Editing an Antibody Fv Against a MoaD/ThiS Family Protein

The target, a bacterial MoaD/ThiS family protein: MKIKVELKGFPIVSDVIGKKSLELDIDGRTLSDVIENLIGLYGTKVKEAFYDEKGRFDPIIQVALNGKTFVSPEEFGRPILQDGDTVAFLLLLAGG

The starting Fv, numbered sequentially along each chain: VH: QVQLVQSGAEVKKPGSSVKVSCKASGYTSTSDAVHWVRQAPGQGLEWMGWIFLRIGYTQYNEKFKGRVTITADKSTSTAYMELSSLRSEDTAVYYCARSDLYGVYWGQGTTVTVSS VL: DIQMTQSPSSLSASVGDRVTITCKASQNVIYPVAWYQQKPGKAPKSLISSGNRLQSGVPSRFSGSGSGTDFTLTISSLQPEDFATYFCQQNFDGPFTFGQGTKVEIK

Co-folded model of the target and the binder:
């Protein structure tokens, strides 16, 4: 399925990739699948931006689906994505 | 009680530099971002830049044209902002703000006065 | 850079009034803006995070709304402690710019 990824609010990754937005063709329906696809395409600096030394997703990173719903890391393994969905990664000033 | 305690007020001459510190005091979660924001007298808020503490990544407002440097010392829970080549228009209150899972916390502000 | 324009720049209101403050982005921001309150001589205080989430300890009379380019902070029943200057901020694309502020004054 095709997923749009928005990185404007996550300059650590957009700087590594050289793009502020991109479209992925993923084999899966989870946010974990999106993150793993990005890591596979762009390497360990992307992984280090998302995960701490213990392999935990950094809680300062907010993940939003279709500009409406923020998704917690415990939901990243759930098959919630649909074809054409937009996933944004953001480093927000305010947490939630 | 989470508090951000900033270094004291400074009076500087044009062309010099200032380095403001921002220490997390009391207990804190592992906040991973520190932002610096300034406010000139009678003016609004101006974002200067930030540091992502875990990996040391920094981003700056290009308005400052490389005059700003943001650093951090994780062992002391302290972030620093250095502004070089000071001008009279850099007279402002400088705030640090730290974000985590529970919200944004602001330091008390540091007044920097640039005068001949 | 995304410019944030607040309106009005100031307003006068009485205790109990419903107050709305608008914030307009110069381009589409995918996520709701953050809102801050500042009293004279004090540091800003966070009210509403990006995503229209009320920060812990902030009274429920404060709410954020809007999407795209147009965002609103609403105070449903103004209280004496609410007379302050309010700022919006976009967190979508750096530099993470603030609106110029809206001063809410006692009538």
């Amino acid at each position: 399925m095709k997923i749009k990824v928005e990185l404007k609010g996550f300059p650590i990754v957009s700087d590594v990739i050289g793009k502020k937005s991109l479209e992925l063709d993923i084999d899966g329906r989870t946010l974990s699948d999106v993150i793993e696809n990005l890591i596979g395409l762009y390497g360990t600096k992307v992984k280090e931006a998302f995960y701490d030394e213990k392999g935990r997703f950094d809680p300062i990173i907010q993940v939003a689906l279709n500009g409406k719903t923020f998704v917690s890391p415990e939901e990243f393994g759930r098959p919630i994505l649909q074809d054409g969905d937009t996933v944004a990664f953001l480093l927000l000033l305010a947490g939630g | 009680q989470v508090q951000l305690v900033q270094s004291g007020a400074e009076v500087k001459k044009p062309g010099s530099s200032v380095k403001v510190s921002c220490k997390a005091s009391g207990y804190t979660s592992t906040s991973d971002a520190v932002h610096w924001v300034r406010q000139a007298p009678g003016q609004g808020l101006e974002w200067m830049g930030w540091i992502f503490l875990r990996i040391g990544y920094t981003q700056y407002n290009e308005k400052f044209k490389g005059r700003v440097t943001i650093t951090a010392d994780k062992s002391t829970s302290t972030a620093y902002m250095e502004l070089s080549s000071l001008r009279s228009e850099d007279t402002a209150v400088y705030y640090c703000a730290r974000s985590d899972l529970y919200g944004v916390y602001w330091g008390q502000g540091t007044t920097v006065t640039v005068s001949s | 850079d995304i410019q944030m324009t607040q309106s009005p720049s100031s307003l006068s209101a009485s205790v109990g009034d419903r107050v709305t403050i608008t914030c307009k982005a110069s381009q589409n921001v995918i996520y709701p803006v953050a809102w801050y309150q500042q009293k004279p001589g004090k540091a800003p205080k966070s009210l509403i995070s990006s995503g229209n989430r009320l920060q812990s300890g902030v009274p429920s009379r404060f709410s954020g709304s809007g999407s795209g380019t147009d965002f609103t902070l609403t105070i449903s029943s103004l209280q004496p402690e609410d007379f302050a200057t309010y700022f919006c901020q976009q967190n979508f694309d750096g530099p993470f710019t603030f609106g110029q502020g809206t001063k809410v004054e006692i009538k």

All structures here are modeled rather than measured, so every effect on binding is a prediction.

Trial 1. VH S99T with VH L101F outperforms the starting design in silico. In CDR-H3, T99 keeps serine's hydrogen bond to the backbone of target L93, and F101 rests against target P59 as leucine did. The larger side chains may fill these sites more snugly, and VL also gains hydrogen bonds to the target's C-terminal glycines. This design becomes the template, the best so far, on which further edits are made.

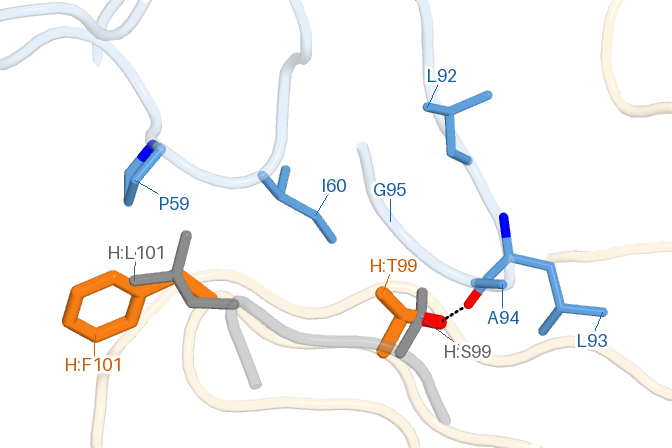
VH S99T and L101F near target P59 and L93, with old side chains gray, new ones orange and target residues blue. These views use one predicted model apiece and draw its polar contacts as dashes; the text goes by what most predictions agree on, which may be fewer bonds.

Trial 2. VH V104A with VL F92L leaves predicted binding about level. In CDR-H3, alanine retains target A94 but no longer reaches target L93. In CDR-L3, leucine only grazes target K8 and G9, losing a backbone hydrogen bond to the latter. These losses appear tolerable, but the template stays.

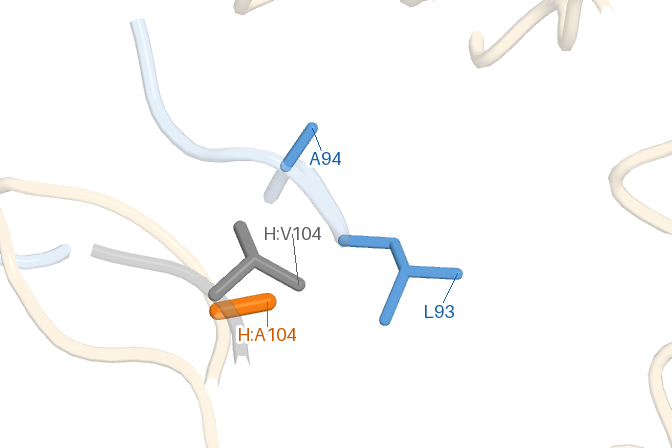
VH V104A beside target L93 and A94.

Trial 3. VH R54Q with VL R53E is a far poorer predicted binder, and is dropped. The complex cannot be modeled reliably. In the template, VH R54 of CDR-H2 forms a salt bridge with target D58 and hydrogen bonds to the backbone of target E48, A49 and Y51, whereas VL R53 hardly meets the target. Losing the VH arginine is therefore the likelier cause.

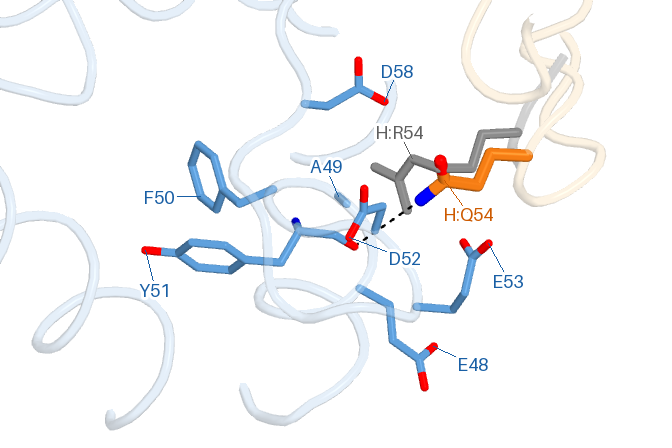
VH R54Q among target E48, A49, Y51 and D58.

Trial 4. Together, VL Y31F, F92L, D93E and F96Y are predicted to boost binding. In CDR-L1, F31 keeps the hydrophobic patch of target F70, L90 and L92 and adds Q62. In CDR-L3, VL L92 still touches target K8, VL E93 preserves the salt bridge to target K20, and VL Y96 reaches target L93, which phenylalanine did not steadily do. No single edit can take the credit, and all four enter the template.

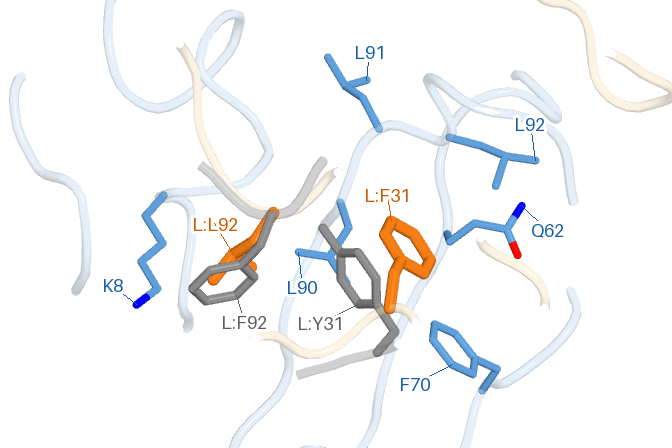
VL Y31F and F92L near target K8, F70 and L90, with the old binder laid onto the new pose.

Trial 5. VH F52N with VH V104Y underperforms badly in silico. The CDR-H2 phenylalanine lay against target I12, D58 and I60, while the small, polar asparagine scarcely touches that surface. VH Y104 extends along target A94 to G96, but neighboring hydrogen bonds to G96 disappear. Either edit could be costly, and neither is kept.

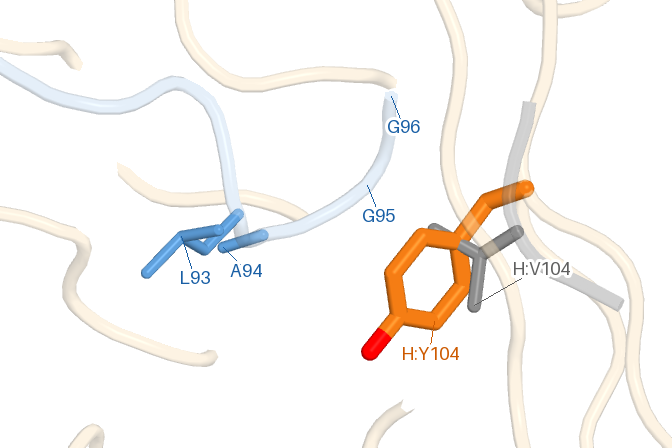
VH V104Y along target L93 to G96.

Trial 6. VH V104A with VL G94A makes no appreciable difference in silico. VH A104 meets target A94 as valine did, and VL position 94, in CDR-L3, has no lasting contact in either form. The template is unchanged.

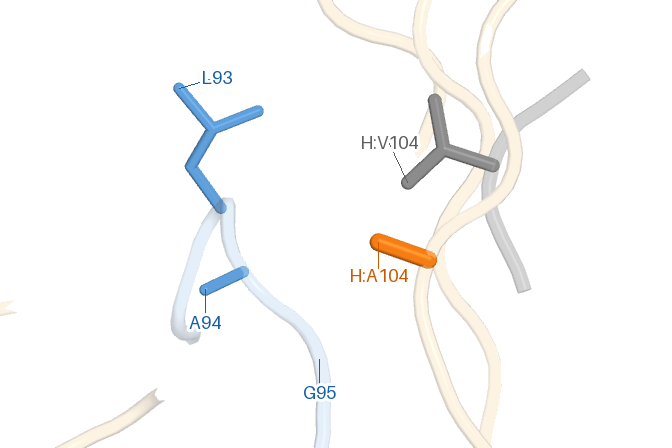
VH V104A near target L93, A94 and G95.

Trial 7. VH F52L and R54G with VL R53M and Y96R are predicted to diminish binding sharply. No dependable complex emerges, so the new contacts are unknown. The set removes the arginine at target D58 and the rings at target I12 and L93, any of which could matter. It is discarded.

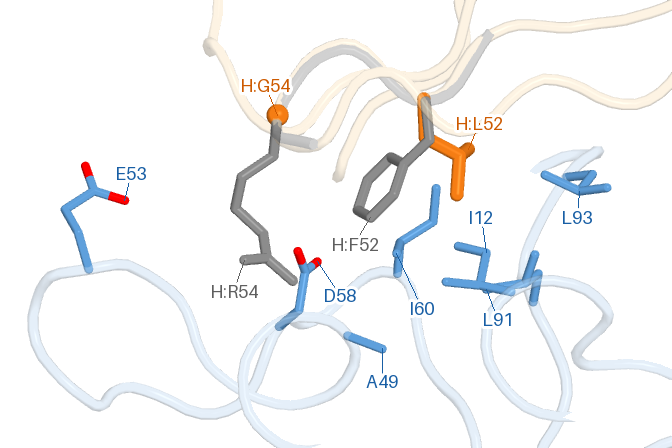
VH R54G and F52L near target I12, D58 and I60, with the variant laid onto the earlier design's pose.

Trial 8. VH S31D, A33S and V104Y with VL G51S give a poorer predicted binder. In CDR-H1, aspartate loses serine's hydrogen bond to target D58, while S33 remains as marginal as alanine. VH Y104 adds contact with target L93, but the CDR-L2 edit loses a backbone hydrogen bond to target G95. The lost bonds may outweigh the added packing, and the template stands.

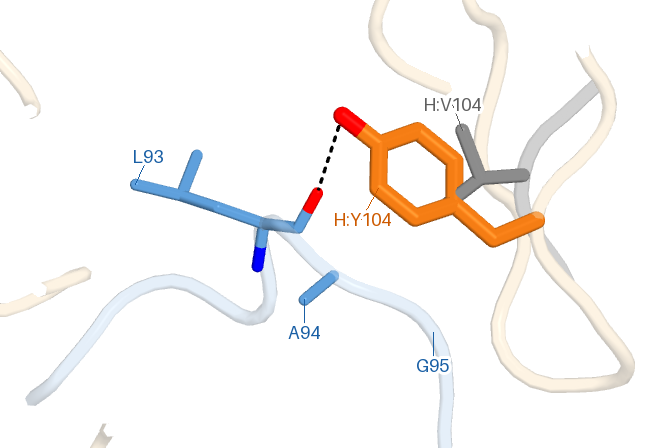
VH V104Y against target L93, A94 and G95.

Trial 9. VH I55K with VL Y96H underperforms the template in silico. The CDR-H2 lysine leaves target I12 for a salt bridge with D58 and a hydrogen bond to the E48 backbone, while VH R54 loses its bond to target A49. Lysine may be competing for a site that arginine already serves. VL H96 still touches target L93. Both edits are set aside.

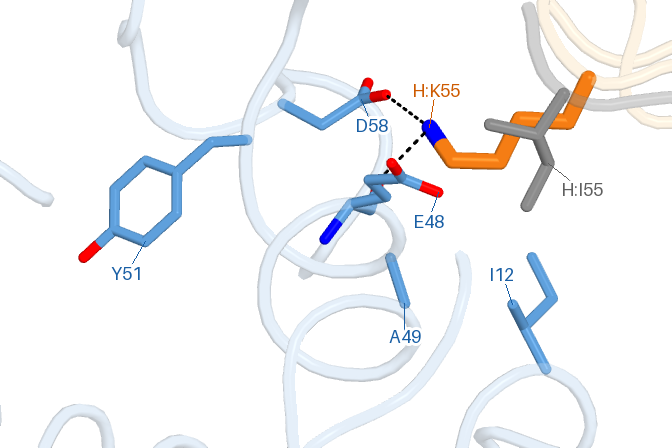
VH I55K near target I12, E48 and D58.

Trial 10. VH S31D with VL E93K is predicted to weaken binding greatly. Aspartate replaces a hydrogen bond to target D58 with a negative charge close to target D52 and D58. Lysine gives up the salt bridge to target K20 and the contact with K8. Charge mismatch at both sites is a plausible explanation, and the pair is rejected.

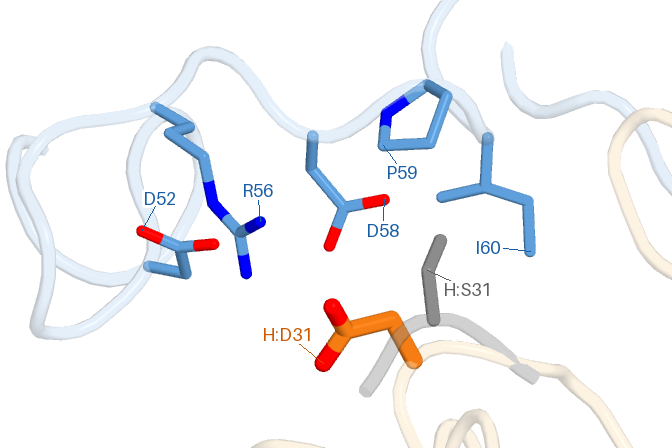
VH S31D beside target D52, D58 and P59.

Trial 11. VH F52I with VH V104Y yields a much poorer predicted binder. Isoleucine touches target I12 and L91 but loses D58 and I60, suggesting that hydrophobicity cannot replace the ring's shape. Because VH Y104, here against target L93 and A94, is present again, position 52 cannot be blamed alone. The template holds.

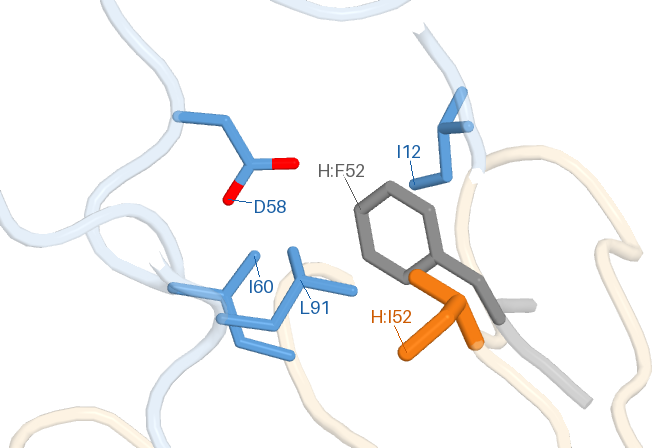
VH F52I among target I12, D58, I60 and L91.

Trial 12. VH R54K with VL F31Y underperforms by a wide margin in silico. Lysine keeps the salt bridge to target D58 and the backbone bond to A49, but loses those to E48 and Y51. Arginine's branched tip can donate hydrogen bonds over a broader span, so charge alone is probably insufficient. VL Y31 also loses target Q62, F70 and L92. Neither edit is carried forward.

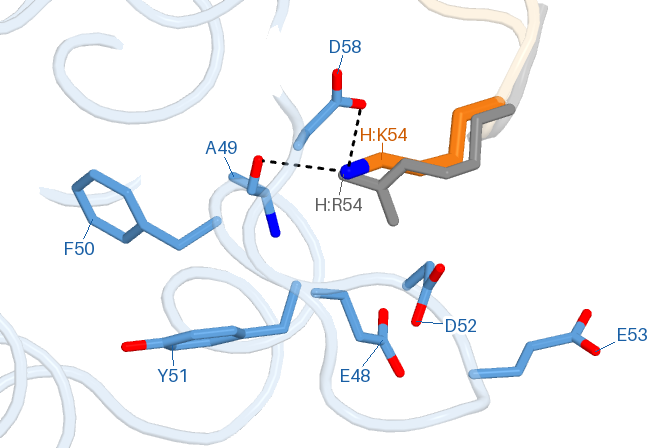
VH R54K facing target E48, A49, Y51 and D58.

Trial 13. VH F52P with VL L92G is predicted to diminish binding severely. Proline loses target I12 and only brushes I60, and it may also strain CDR-H2. Glycine makes a backbone hydrogen bond to target G9 but has no side chain to offer K8. The template is retained.

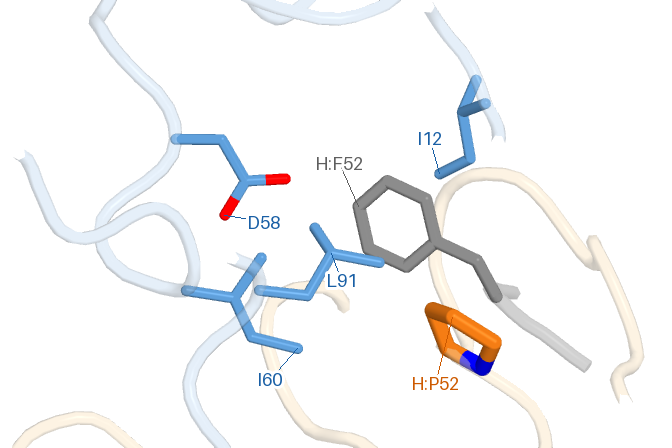
VH F52P near target I12, I60 and L91.

Trial 14. VH V104A with VL N91T is a better predicted binder. Both new residues touch the target only lightly, and the CDR-L3 threonine loses asparagine's hydrogen bond to the backbone of target L91, so their own contacts do not explain the gain. The target's tail may settle better, since VH T99 now meets target G95 and VH D100 bonds to the G96 backbone. Both edits join the template.

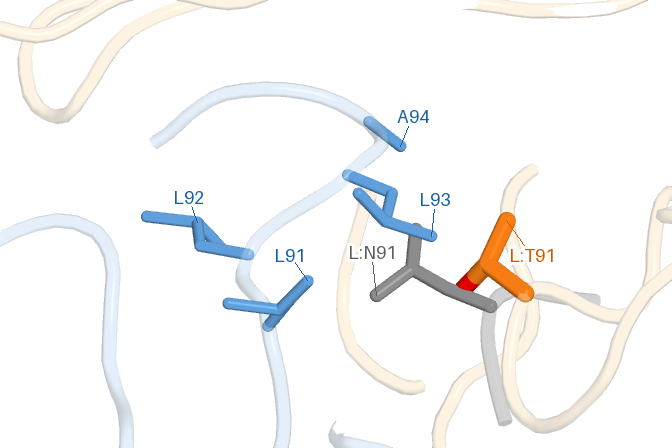
VL N91T beside target L91 to A94.

Trial 15. VH D32S with VH F52Y outperforms the template in silico. Tyrosine keeps the ring against target I12 and I60 and adds a hydrogen bond to D58, a plausible source of the gain. Position 32, in CDR-H1, makes no stable contact either way, though removing its negative charge may help near an acidic surface. The pair is carried forward.

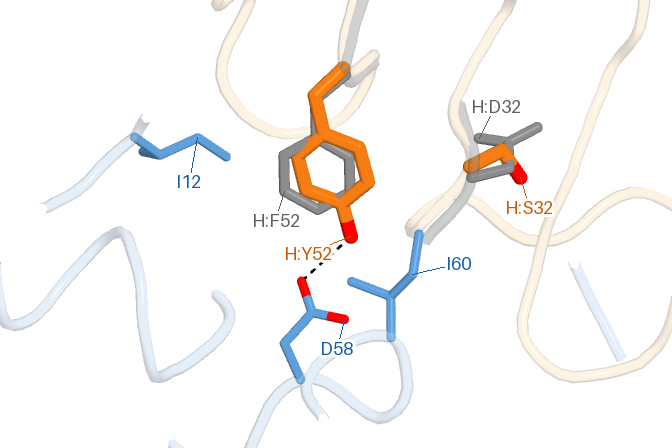
VH F52Y and D32S near target I12, D58 and I60.

Trial 16. VL L92I with VL Y96H is predicted to diminish binding. Isoleucine only skims target K8, and histidine loses tyrosine's contact with target L93. Histidine also featured in trial 9, which hints that the larger ring fits better, although it was never changed alone. The template remains.

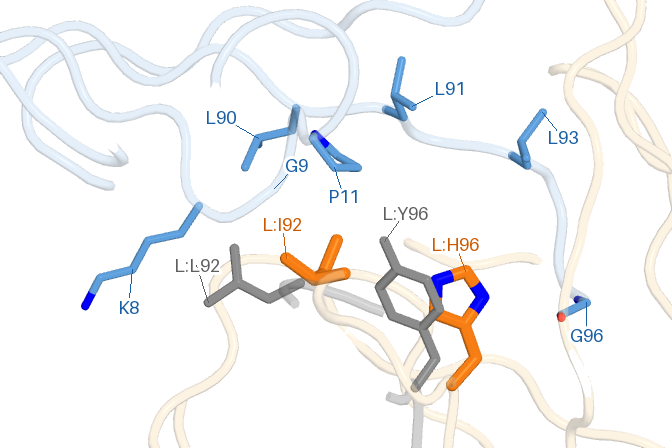
VL L92I and Y96H near target K8, G9 and L93.

Trial 17. VH G103S with VL S49L makes a poorer predicted binder. The framework leucine still touches target A94 but lacks serine's hydrogen bond to the G95 backbone. The CDR-H3 serine makes little contact, and VH H35 and T99 lose their bonds to target L93. Added bulk may displace the target's tail, and both edits are dropped.

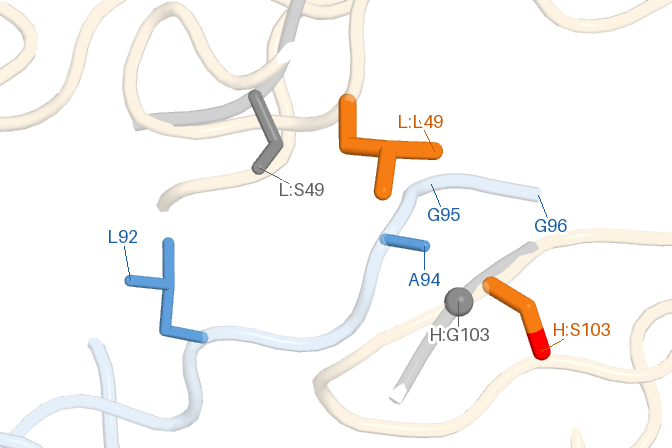
VL S49L and VH G103S around target A94, G95 and G96.

Trial 18. VH F101R with VL S49G, R53I and L92I performs about as well as the template in silico. VH R101 still meets target P59, and VL I92 meets target K8. VL G49 and I53 give up hydrogen bonds to the target's terminal glycines, perhaps offset by a new one from VL S50 to target L93. The edits are not adopted.

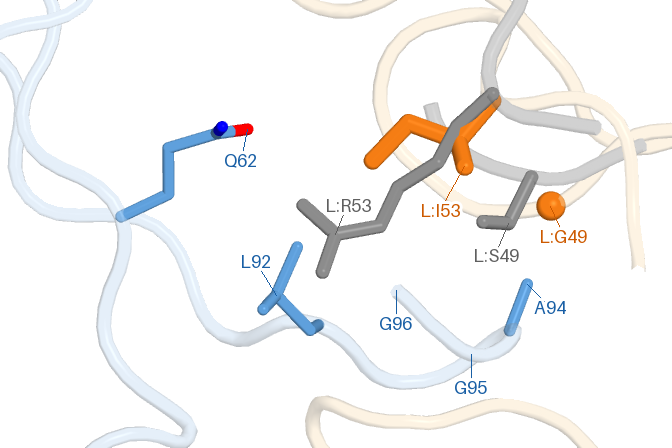
VL R53I and S49G near target L92, A94, G95 and G96.

The best design overall comes from trial 15 and is a far better predicted binder than the start. It carries VH D32S, F52Y, S99T, L101F and V104A, and VL Y31F, N91T, F92L, D93E and F96Y.

Its sequence: VH: QVQLVQSGAEVKKPGSSVKVSCKASGYTSTSSAVHWVRQAPGQGLEWMGWIYLRIGYTQYNEKFKGRVTITADKSTSTAYMELSSLRSEDTAVYYCARTDFYGAYWGQGTTVTVSS VL: DIQMTQSPSSLSASVGDRVTITCKASQNVIFPVAWYQQKPGKAPKSLISSGNRLQSGVPSRFSGSGSGTDFTLTISSLQPEDFATYFCQQTLEGPYTFGQGTKVEIK

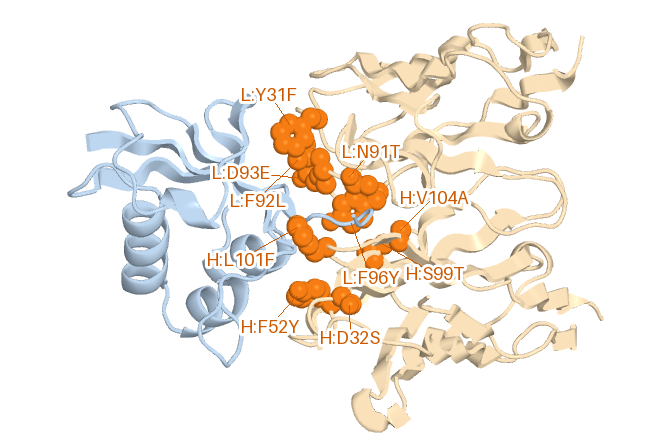
The final complex, with the target pale blue, the binder pale orange and side chains that differ from the start as orange spheres.

What does this target want from a binder? Since edits always came in groups, single-position preferences are inferences. Around target D58, the predictions favor arginine at VH 54 to bridge side chain and nearby backbone, serine at VH 31, and an aromatic ring at VH 52, preferably tyrosine. That ring and VH I55 also cover target I12.

Along the target's tail, they favor VH H35, VH T99 and VL Y96 around L93, with small side chains at VH 103, VH 104 and VL 49. Phenylalanine at VL 31 suits target F70 and L90, and an acid at VL 93 suits target K20.

The predictions disfavor replacing VH R54, even with lysine, removing the ring at VH 52, placing an acid at VH 31 or lysine at VH 55 or VL 93, and crowding the target's tail.